The target is a NifU C-terminal domain-containing protein of the NIF system for iron-sulfur cluster assembly.

Target sequence: MKEDVIKALEGIRPHLQRDGGDVELVAIEGDVVKVRLKGACGGCPMSQLTLKNGIERHVKAQVKGVRSVEAV

Its site is mostly helical and spans two stretches, Ile12 to Gly20 and Ala40 to Arg57. The binder is an antibody Fv, numbered sequentially along each chain.

Starting parent sequence: VH: EVQLVQSGAEVKKPGESLKISCKGSGYISPRDAFGWVRQMPGKGLEWMGIINIFFDVTRYSPSFQGQVTISADKSITTAYLQWSSLKASDTAMYYCARYEFSAKERGLHWGQGTLVTVSS VL: DIVMTQTPLSSPVTLGQPASISCRSSQSVLDNNGKNWLYWLQQRPGQPPRLLIYEGTNRFSGVPDRFSGSGAGTDFTLKISRVEAEDVGVYYCMQIMQEPITFGGGTKVEIK

Predicted starting complex, target first:
Amino acid sequence: MKEDVIKALEGIRPHLQRDGGDVELVAIEGDVVKVRLKGACGGCPMSQLTLKNGIERHVKAQVKGVRSVEAV
Amino acid sequence: EVQLVQSGAEVKKPGESLKISCKGSGYISPRDAFGWVRQMPGKGLEWMGIINIFFDVTRYSPSFQGQVTISADKSITTAYLQWSSLKASDTAMYYCARYEFSAKERGLHWGQGTLVTVSS
Amino acid sequence: DIVMTQTPLSSPVTLGQPASISCRSSQSVLDNNGKNWLYWLQQRPGQPPRLLIYEGTNRFSGVPDRFSGSGAGTDFTLKISRVEAEDVGVYYCMQIMQEPITFGGGTKVEIK
């Protein structure tokens, strides 16, 4: 699971980094992946929620057994 | 320059289905979103919902949840608004909007509008 | 929902005179980073909306400097320092602090 989550996140990092943001894997706690949104990924609260939901959809599509992705 | 081009005006009868489109240009950031806004004749603006087309994630206004479907085709940078069964009360101008949450100036761009007329 | 209340509903103005439009939100649109998620839009007759001011006070590219935004939190003002004929239309405030995105009821600016 961990290697697959890292690969999934690496697929989106260049797109975030283009605009001065990033995402970092913090922990995998059972079937919950915890990430940190870094840099200029701080848009309005609605934008941040939409981004978190997008990362979650992407990770779940590529990694079996992930129930959710949470931002910390 | 960001440009949004919407599909042409529609004249429909109650009960008919309809899918209208909004084609954007340029790079799609994972932080940007496309939205749909209704303006009934002589009335103000109403937010219908938003789609992040990079991730294909959609969120609806509670007032429109279950009334319309918002979708996208990332390969052609296009968002859609769809009704399965139109009502006369759906007669309105429909605008697409592009929210540039990643842009330096936090831009908001609007399509030209699609007039939908639903009448017996 | 954040309710956006605009006043006045109609603003007839003599050409070359100032106009002032108020927008109040039922909840703060100020985020944790000190940004106000409040936008001002102009809709000329027969045209789509156009962005004038983003984040409460920032003039969008290409918008004339006679347009200015001020305020914070729940209280915002759009000013036109000298109204021109092309400024006729309806002005909306819009918040994107939280879902659903909501608009003010609009203020019609017209030349008297």

All structures and effects on binding here are computed predictions, not measurements.

Problem: Assess whether heavy-chain Ser29Gly + Phe101Leu + light-chain Asn32Ser damages binding.

Solution: It doesn't; predicted binding is stable, and the parent sequence stays. Gly29 loses a hydrogen bond to target Asp19, and Leu101 only grazes target Cys44 and Ser47. Heavy-chain Arg59 gains contact with target Leu49, perhaps compensating.

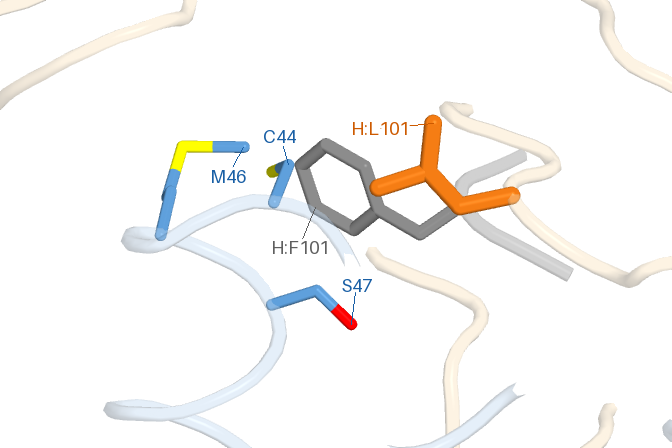
Heavy-chain Phe101Leu beside target Cys44, Met46 and Ser47, with the old side chain gray, the new orange and the target blue. In every panel, a dashed line is a polar contact in that particular model; the discussion ignores those that don't recur across predictions.

Problem: If the binder carried heavy-chain Phe55Tyr + Phe101Leu, would binding get stronger?

Solution: No, it is predicted to weaken. Phe55 normally nestles against target Ile12, Leu51 and Ile55, a greasy patch that may resist tyrosine's hydroxyl. The mutant's pose is too uncertain to confirm this.

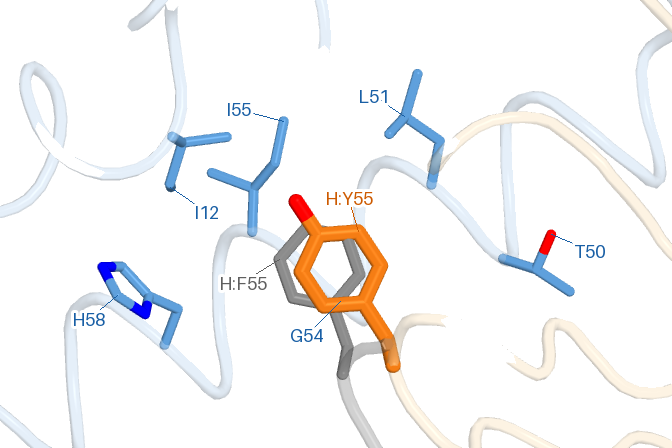
Heavy-chain Phe55Tyr with target Ile12, Leu51, Gly54 and Ile55.

Problem: Characterise the binding outcome of heavy-chain Phe55Gln + Arg59Phe + light-chain Trp37Met.

Solution: Severely impaired predicted binding, with no reliable pose. Polar glutamine plausibly suits Phe55's hydrophobic patch poorly, but the Trp37 ring against target Gly43 and Cys44 also disappears, so the cause is not isolated.

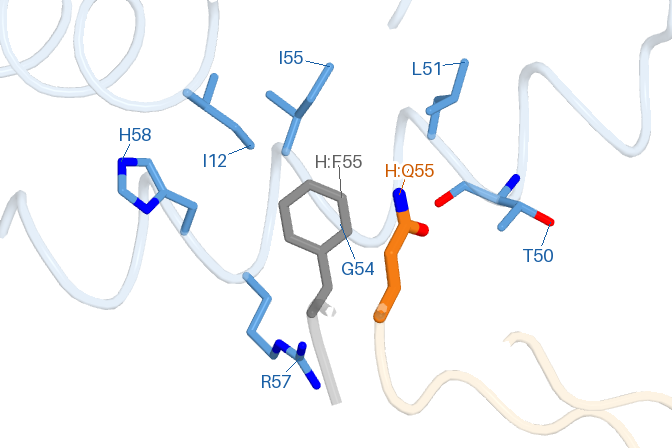
Heavy-chain Phe55Gln with target Ile12, Leu51, Ile55 and His58.

Problem: Is heavy-chain Tyr27Phe + Phe54Pro a gain or a loss for binding?

Solution: Seemingly a loss, as modelled. The original rings rest against target Arg18 and His15, respectively. Proline removes the second ring and may distort its loop, though the mutant cannot be placed confidently.

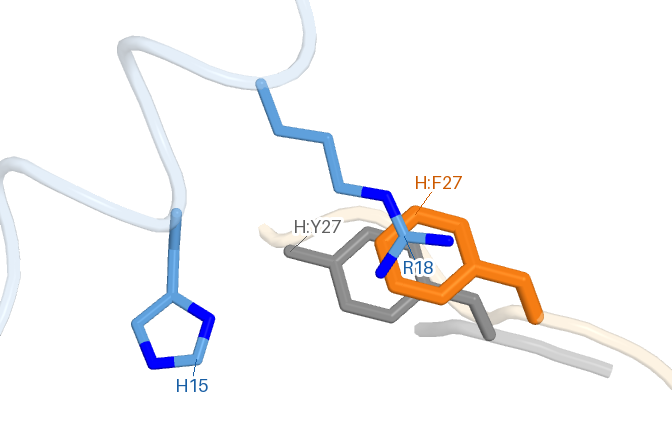
Heavy-chain Tyr27Phe, laid onto the parent's pose, with target His15 and Arg18.

Problem: Give a call on heavy-chain Ser102Lys + light-chain Asp31Leu + Trp37His: keep, cut, or indifferent?

Solution: Indifferent; predicted binding is flat, so the parent sequence stays. Lys102 loosens contact with target Asp19, while Leu31 still meets target Pro45 and His37 covers Cys44 and Pro45. A smaller ring seems tolerable here.

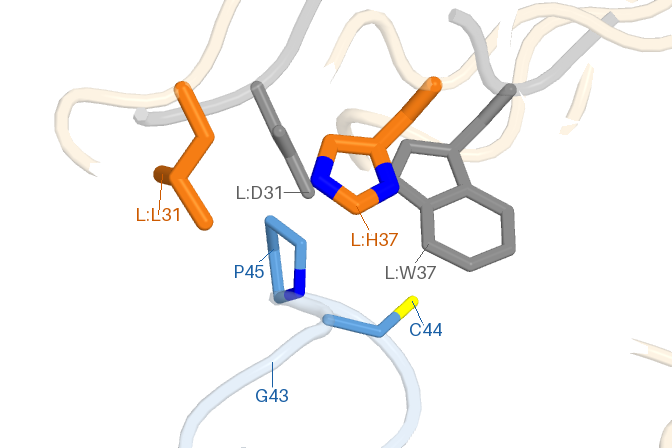
Light-chain Asp31Leu + Trp37His with target Gly43, Cys44 and Pro45.

Problem: Assess whether heavy-chain Phe55Gly + Ser102Tyr + light-chain Asn33Leu damages binding.

Solution: It does; predicted binding suffers badly. Glycine offers nothing to fill Phe55's hydrophobic patch, and tyrosine may crowd target Asp19, where serine sits. Without a dependable pose, both remain inferences.

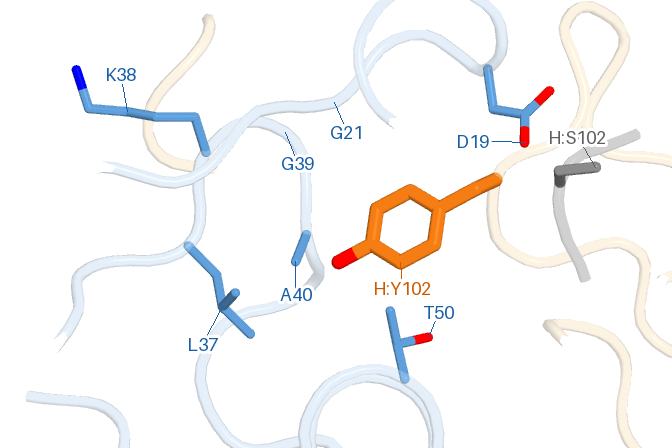
Heavy-chain Ser102Tyr with target Asp19, Gly39 and Ala40.

Problem: With heavy-chain Arg31Val + Asp56Ser + light-chain Trp37Tyr, would binding get stronger?

Solution: No, it is predicted to stay about the same, and nothing is carried forward. Val31 trades a hydrogen bond to the target Ala40 backbone for contact with Leu51. Ser56 loses the salt bridge to target Arg57, and heavy-chain Phe55 loses some packing. Gains and losses may cancel.

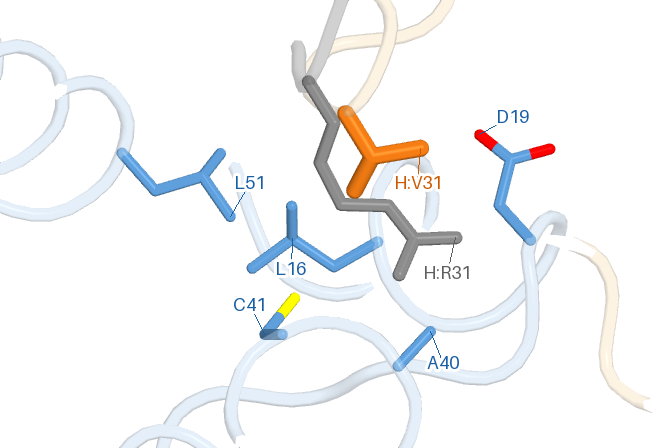
Heavy-chain Arg31Val with target Ala40, Cys41 and Leu51.

Problem: Characterise the binding outcome of heavy-chain Ser29Arg + Asn52Pro + light-chain Ile96Val.

Solution: Impaired predicted binding. In the parent, Ser29 hydrogen-bonds to target Asp19, Asn52 meets target Thr50, and Ile96 meets target Cys44. Any of these could be disrupted; the uncertain pose cannot tell us which.

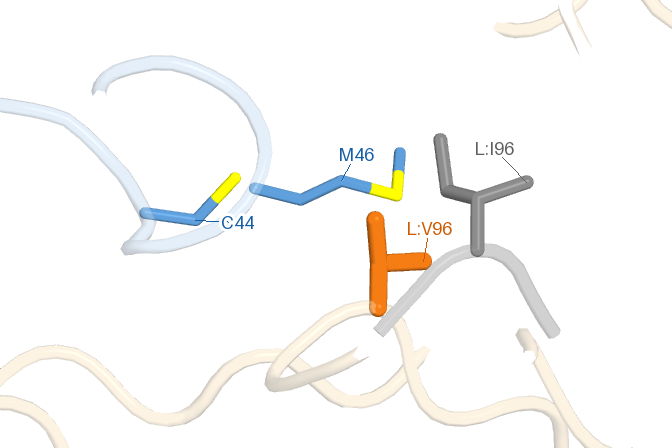
Light-chain Ile96Val with target Cys44 and Met46.

Problem: Is heavy-chain Tyr27Asn + Ile50Trp + light-chain Trp37Tyr a gain or a loss?

Solution: Seemingly a wash in the prediction, so the parent sequence stands. Trp50 reaches target Met46, and Tyr37 hydrogen-bonds to the target Cys44 backbone. Perhaps offsetting this, Asn27 largely releases target Arg18, and light-chain Ile101 leaves Met46.

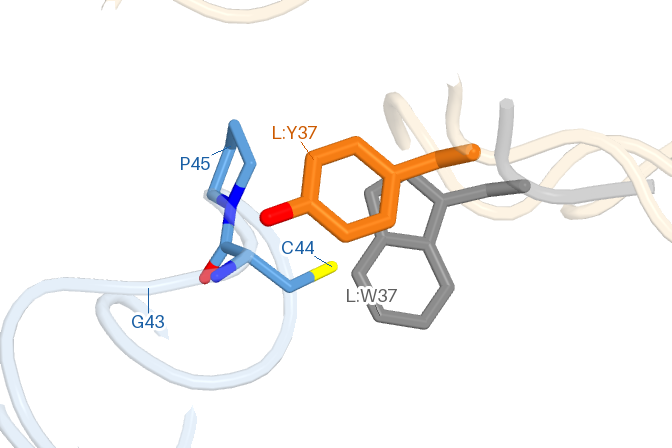
Light-chain Trp37Tyr with target Gly43, Cys44 and Pro45.

Problem: Give a call on heavy-chain Tyr27Gln + Pro30Leu + light-chain Met97Val: keep, cut, or indifferent?

Solution: Cut; predicted binding worsens. Leu30 preserves contact with target His15 and Leu16, but Gln27 loses target Arg18 and the shorter Val97 scarcely reaches target Pro45. Thinner packing overall may be responsible.

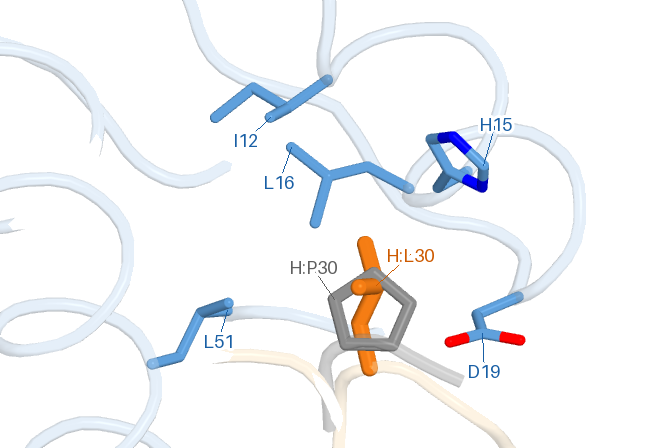
Heavy-chain Pro30Leu with target His15, Leu16 and Asp19.

Problem: Assess whether heavy-chain Arg31Val + Ser102Ile damages binding.

Solution: It doesn't; predicted binding improves, and this mutant becomes the parent sequence. Val31 again exchanges target Ala40 and Cys41 for Leu51, while Ile102 keeps target Asp19 and picks up Ala40. Branched nonpolar side chains plausibly suit these neighbours, though neither mutation is tested alone.

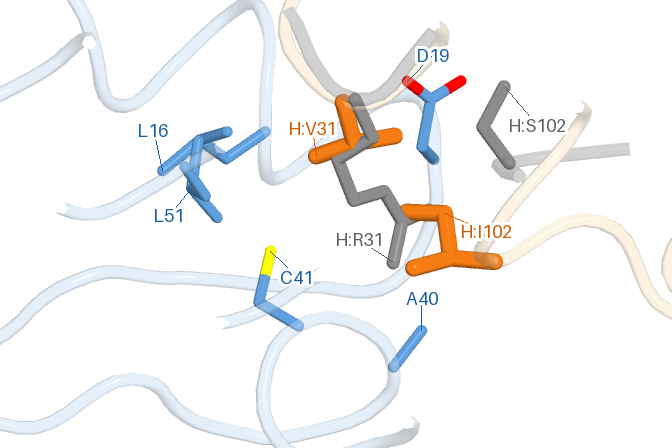
Heavy-chain Arg31Val + Ser102Ile with target Asp19, Ala40 and Leu51.

Problem: If the binder carried heavy-chain Val57His + Ile102Met, would binding get stronger?

Solution: No, it is expected to weaken. His57 gains a hydrogen bond to target Asn53 but leaves Arg57, and Met102 extends to target Cys41. Heavy-chain Phe55 loses target Leu51, a hydrophobic contact the additions may not repay.

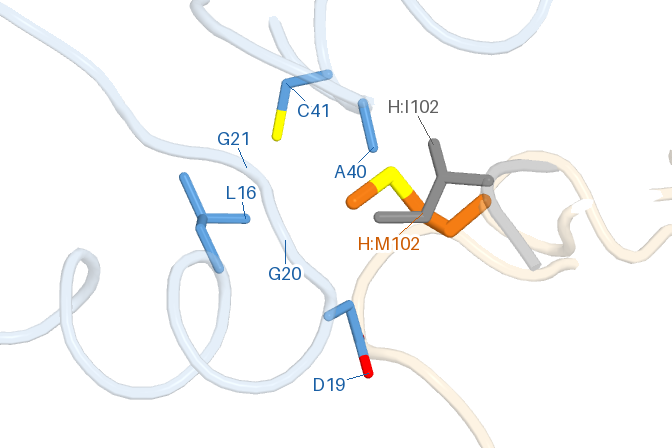
Heavy-chain Ile102Met with target Asp19, Ala40 and Cys41.

Problem: Characterise the binding outcome of heavy-chain Ala33Leu + Ile102Ser + light-chain Asp31Tyr.

Solution: Greatly improved predicted binding; this becomes the parent sequence, with Ser102 restored. Leu33 reaches target Met46, Ser47 and Thr50, where alanine makes no lasting contact. Asp31 only skims target Pro45, whereas Tyr31 lies against it and hydrogen-bonds to target Gln48. Together they probably fill unused space, outweighing the lost salt bridge between heavy-chain Asp56 and target Arg57.

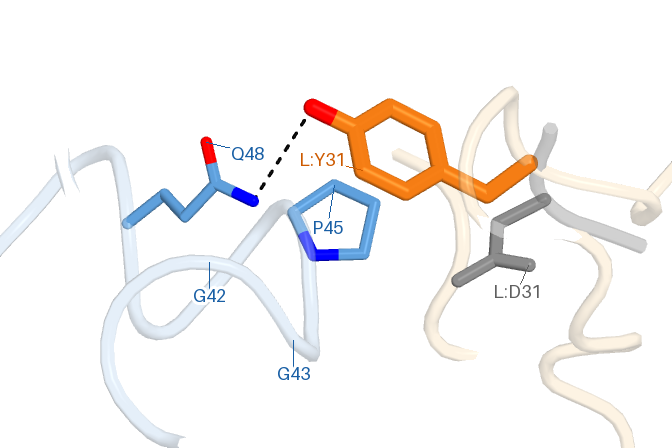
Light-chain Asp31Tyr with target Pro45 and Gln48.

Problem: Is heavy-chain Arg59Ile + light-chain Ile96Val + Glu99Ile a gain or a loss?

Solution: Seemingly a large loss, as computed. The new isoleucines retain contact with target Leu49 and Met46, but the shorter Val96 leaves target Cys44. Heavy-chain Trp47 and Ile50 lose Met46, and heavy-chain Asn52 loses its hydrogen bond to target Thr50, suggesting a disturbed fit.

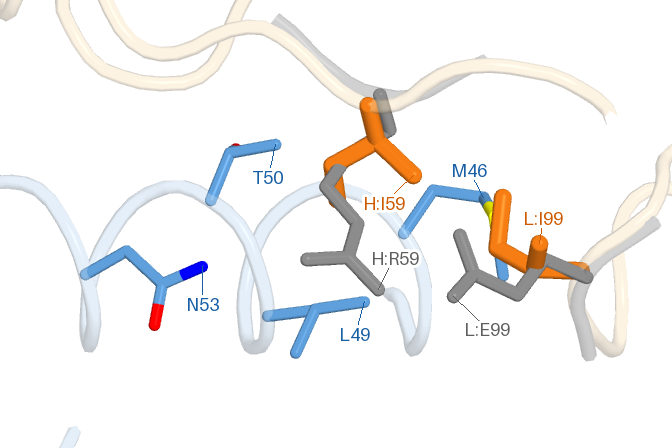
Heavy-chain Arg59Ile + light-chain Glu99Ile with target Met46, Leu49 and Thr50.

Problem: Give a call on heavy-chain Phe54Asn + Ser102Thr + light-chain Tyr31Pro: keep, cut, or indifferent?

Solution: Cut; modelled binding worsens. Thr102 still meets target Asp19, but Asn54 loses target His15, and Pro31 loses target Pro45 and Gln48. Removing both aromatic faces is the likely cost.

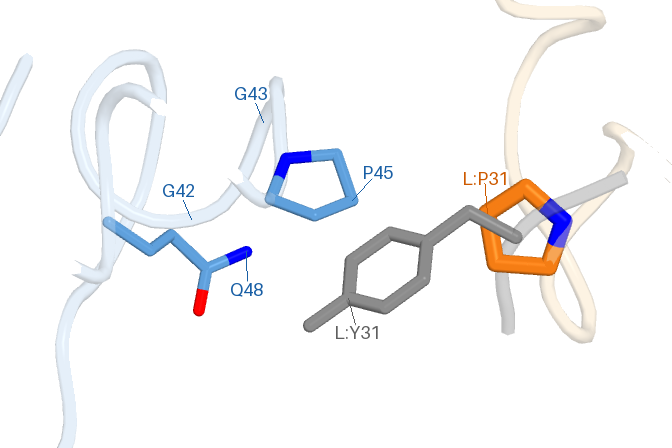
Light-chain Tyr31Pro with target Pro45 and Gln48.

Problem: Assess whether heavy-chain Phe101Leu + light-chain Asn33Asp + Ile96Thr damages binding.

Solution: It does; predicted binding suffers greatly. Leu101 keeps its contacts, pointing suspicion at the light chain. Asp33 lacks asparagine's donor group and loses hydrogen bonds to the target backbone at Gly42 and Gly43, while the smaller, polar Thr96 leaves target Cys44.

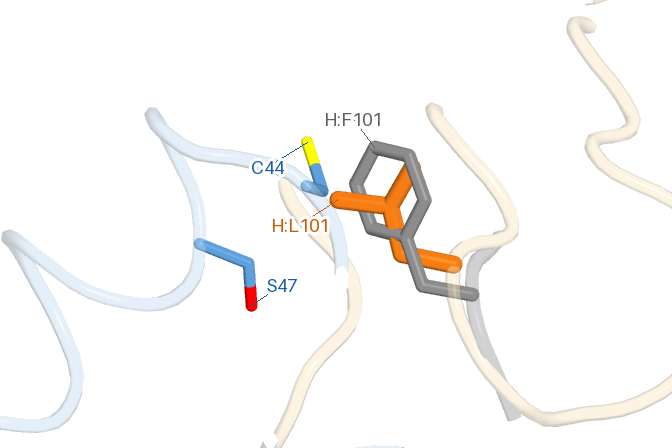
Heavy-chain Phe101Leu with target Cys44 and Ser47.

Problem: With heavy-chain Tyr27Lys + Pro30Lys, would binding get stronger?

Solution: No, it is predicted to weaken sharply. Lys27 loses tyrosine's contacts with target Arg18 and Asp19. Lys30 reaches Asp19 but abandons target His15 and Leu16, and its positive charge near Arg18 is probably repulsive.

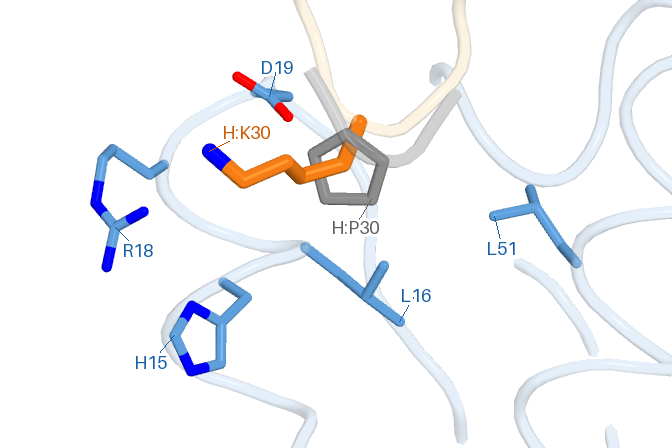
Heavy-chain Pro30Lys with target His15, Leu16, Arg18 and Asp19.

The best design carries heavy-chain Arg31Val + Ala33Leu + light-chain Asp31Tyr. Its interface is confidently modelled, and its predicted binding is far better than the start's.

Final sequence: VH: EVQLVQSGAEVKKPGESLKISCKGSGYISPVDLFGWVRQMPGKGLEWMGIINIFFDVTRYSPSFQGQVTISADKSITTAYLQWSSLKASDTAMYYCARYEFSAKERGLHWGQGTLVTVSS VL: DIVMTQTPLSSPVTLGQPASISCRSSQSVLYNNGKNWLYWLQQRPGQPPRLLIYEGTNRFSGVPDRFSGSGAGTDFTLKISRVEAEDVGVYYCMQIMQEPITFGGGTKVEIK

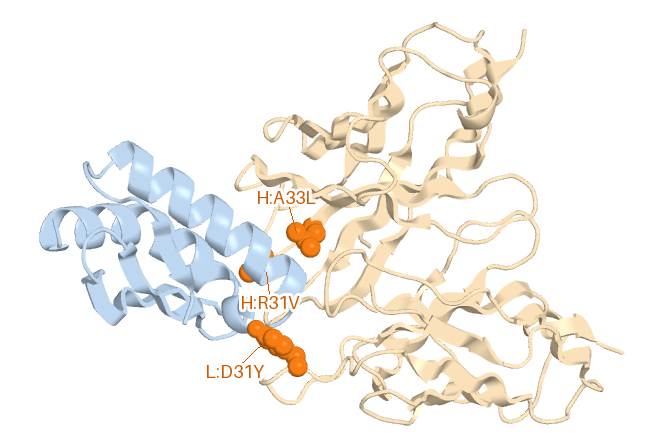
The final complex, with the target pale blue, the binder pale orange and side chains that differ from the start as orange spheres.

Although mutations come in groups, the predictions favor a consistent pattern. In the heavy chain, they favor nonpolar Val31 against target Leu51, Leu33 against target Met46, and Phe55 in the patch around target Ile12 and Leu51. Heavy-chain Tyr27, Pro30 and Phe54 supply rings for the target stretch from His15 to Asp19. In the light chain, they favor a hydrogen-bonding aromatic at 31 for target Pro45 and Gln48, a donor at 33 for the target Gly42 and Gly43 backbone, and isoleucine at 96 for target Cys44. Heavy-chain 102 appears more permissive, and light-chain 37 accepts other rings.

The predictions disfavor combinations that replace heavy-chain Phe55, put proline at heavy-chain 52 or 54, shorten light-chain Ile96, or bring lysine near target Arg18.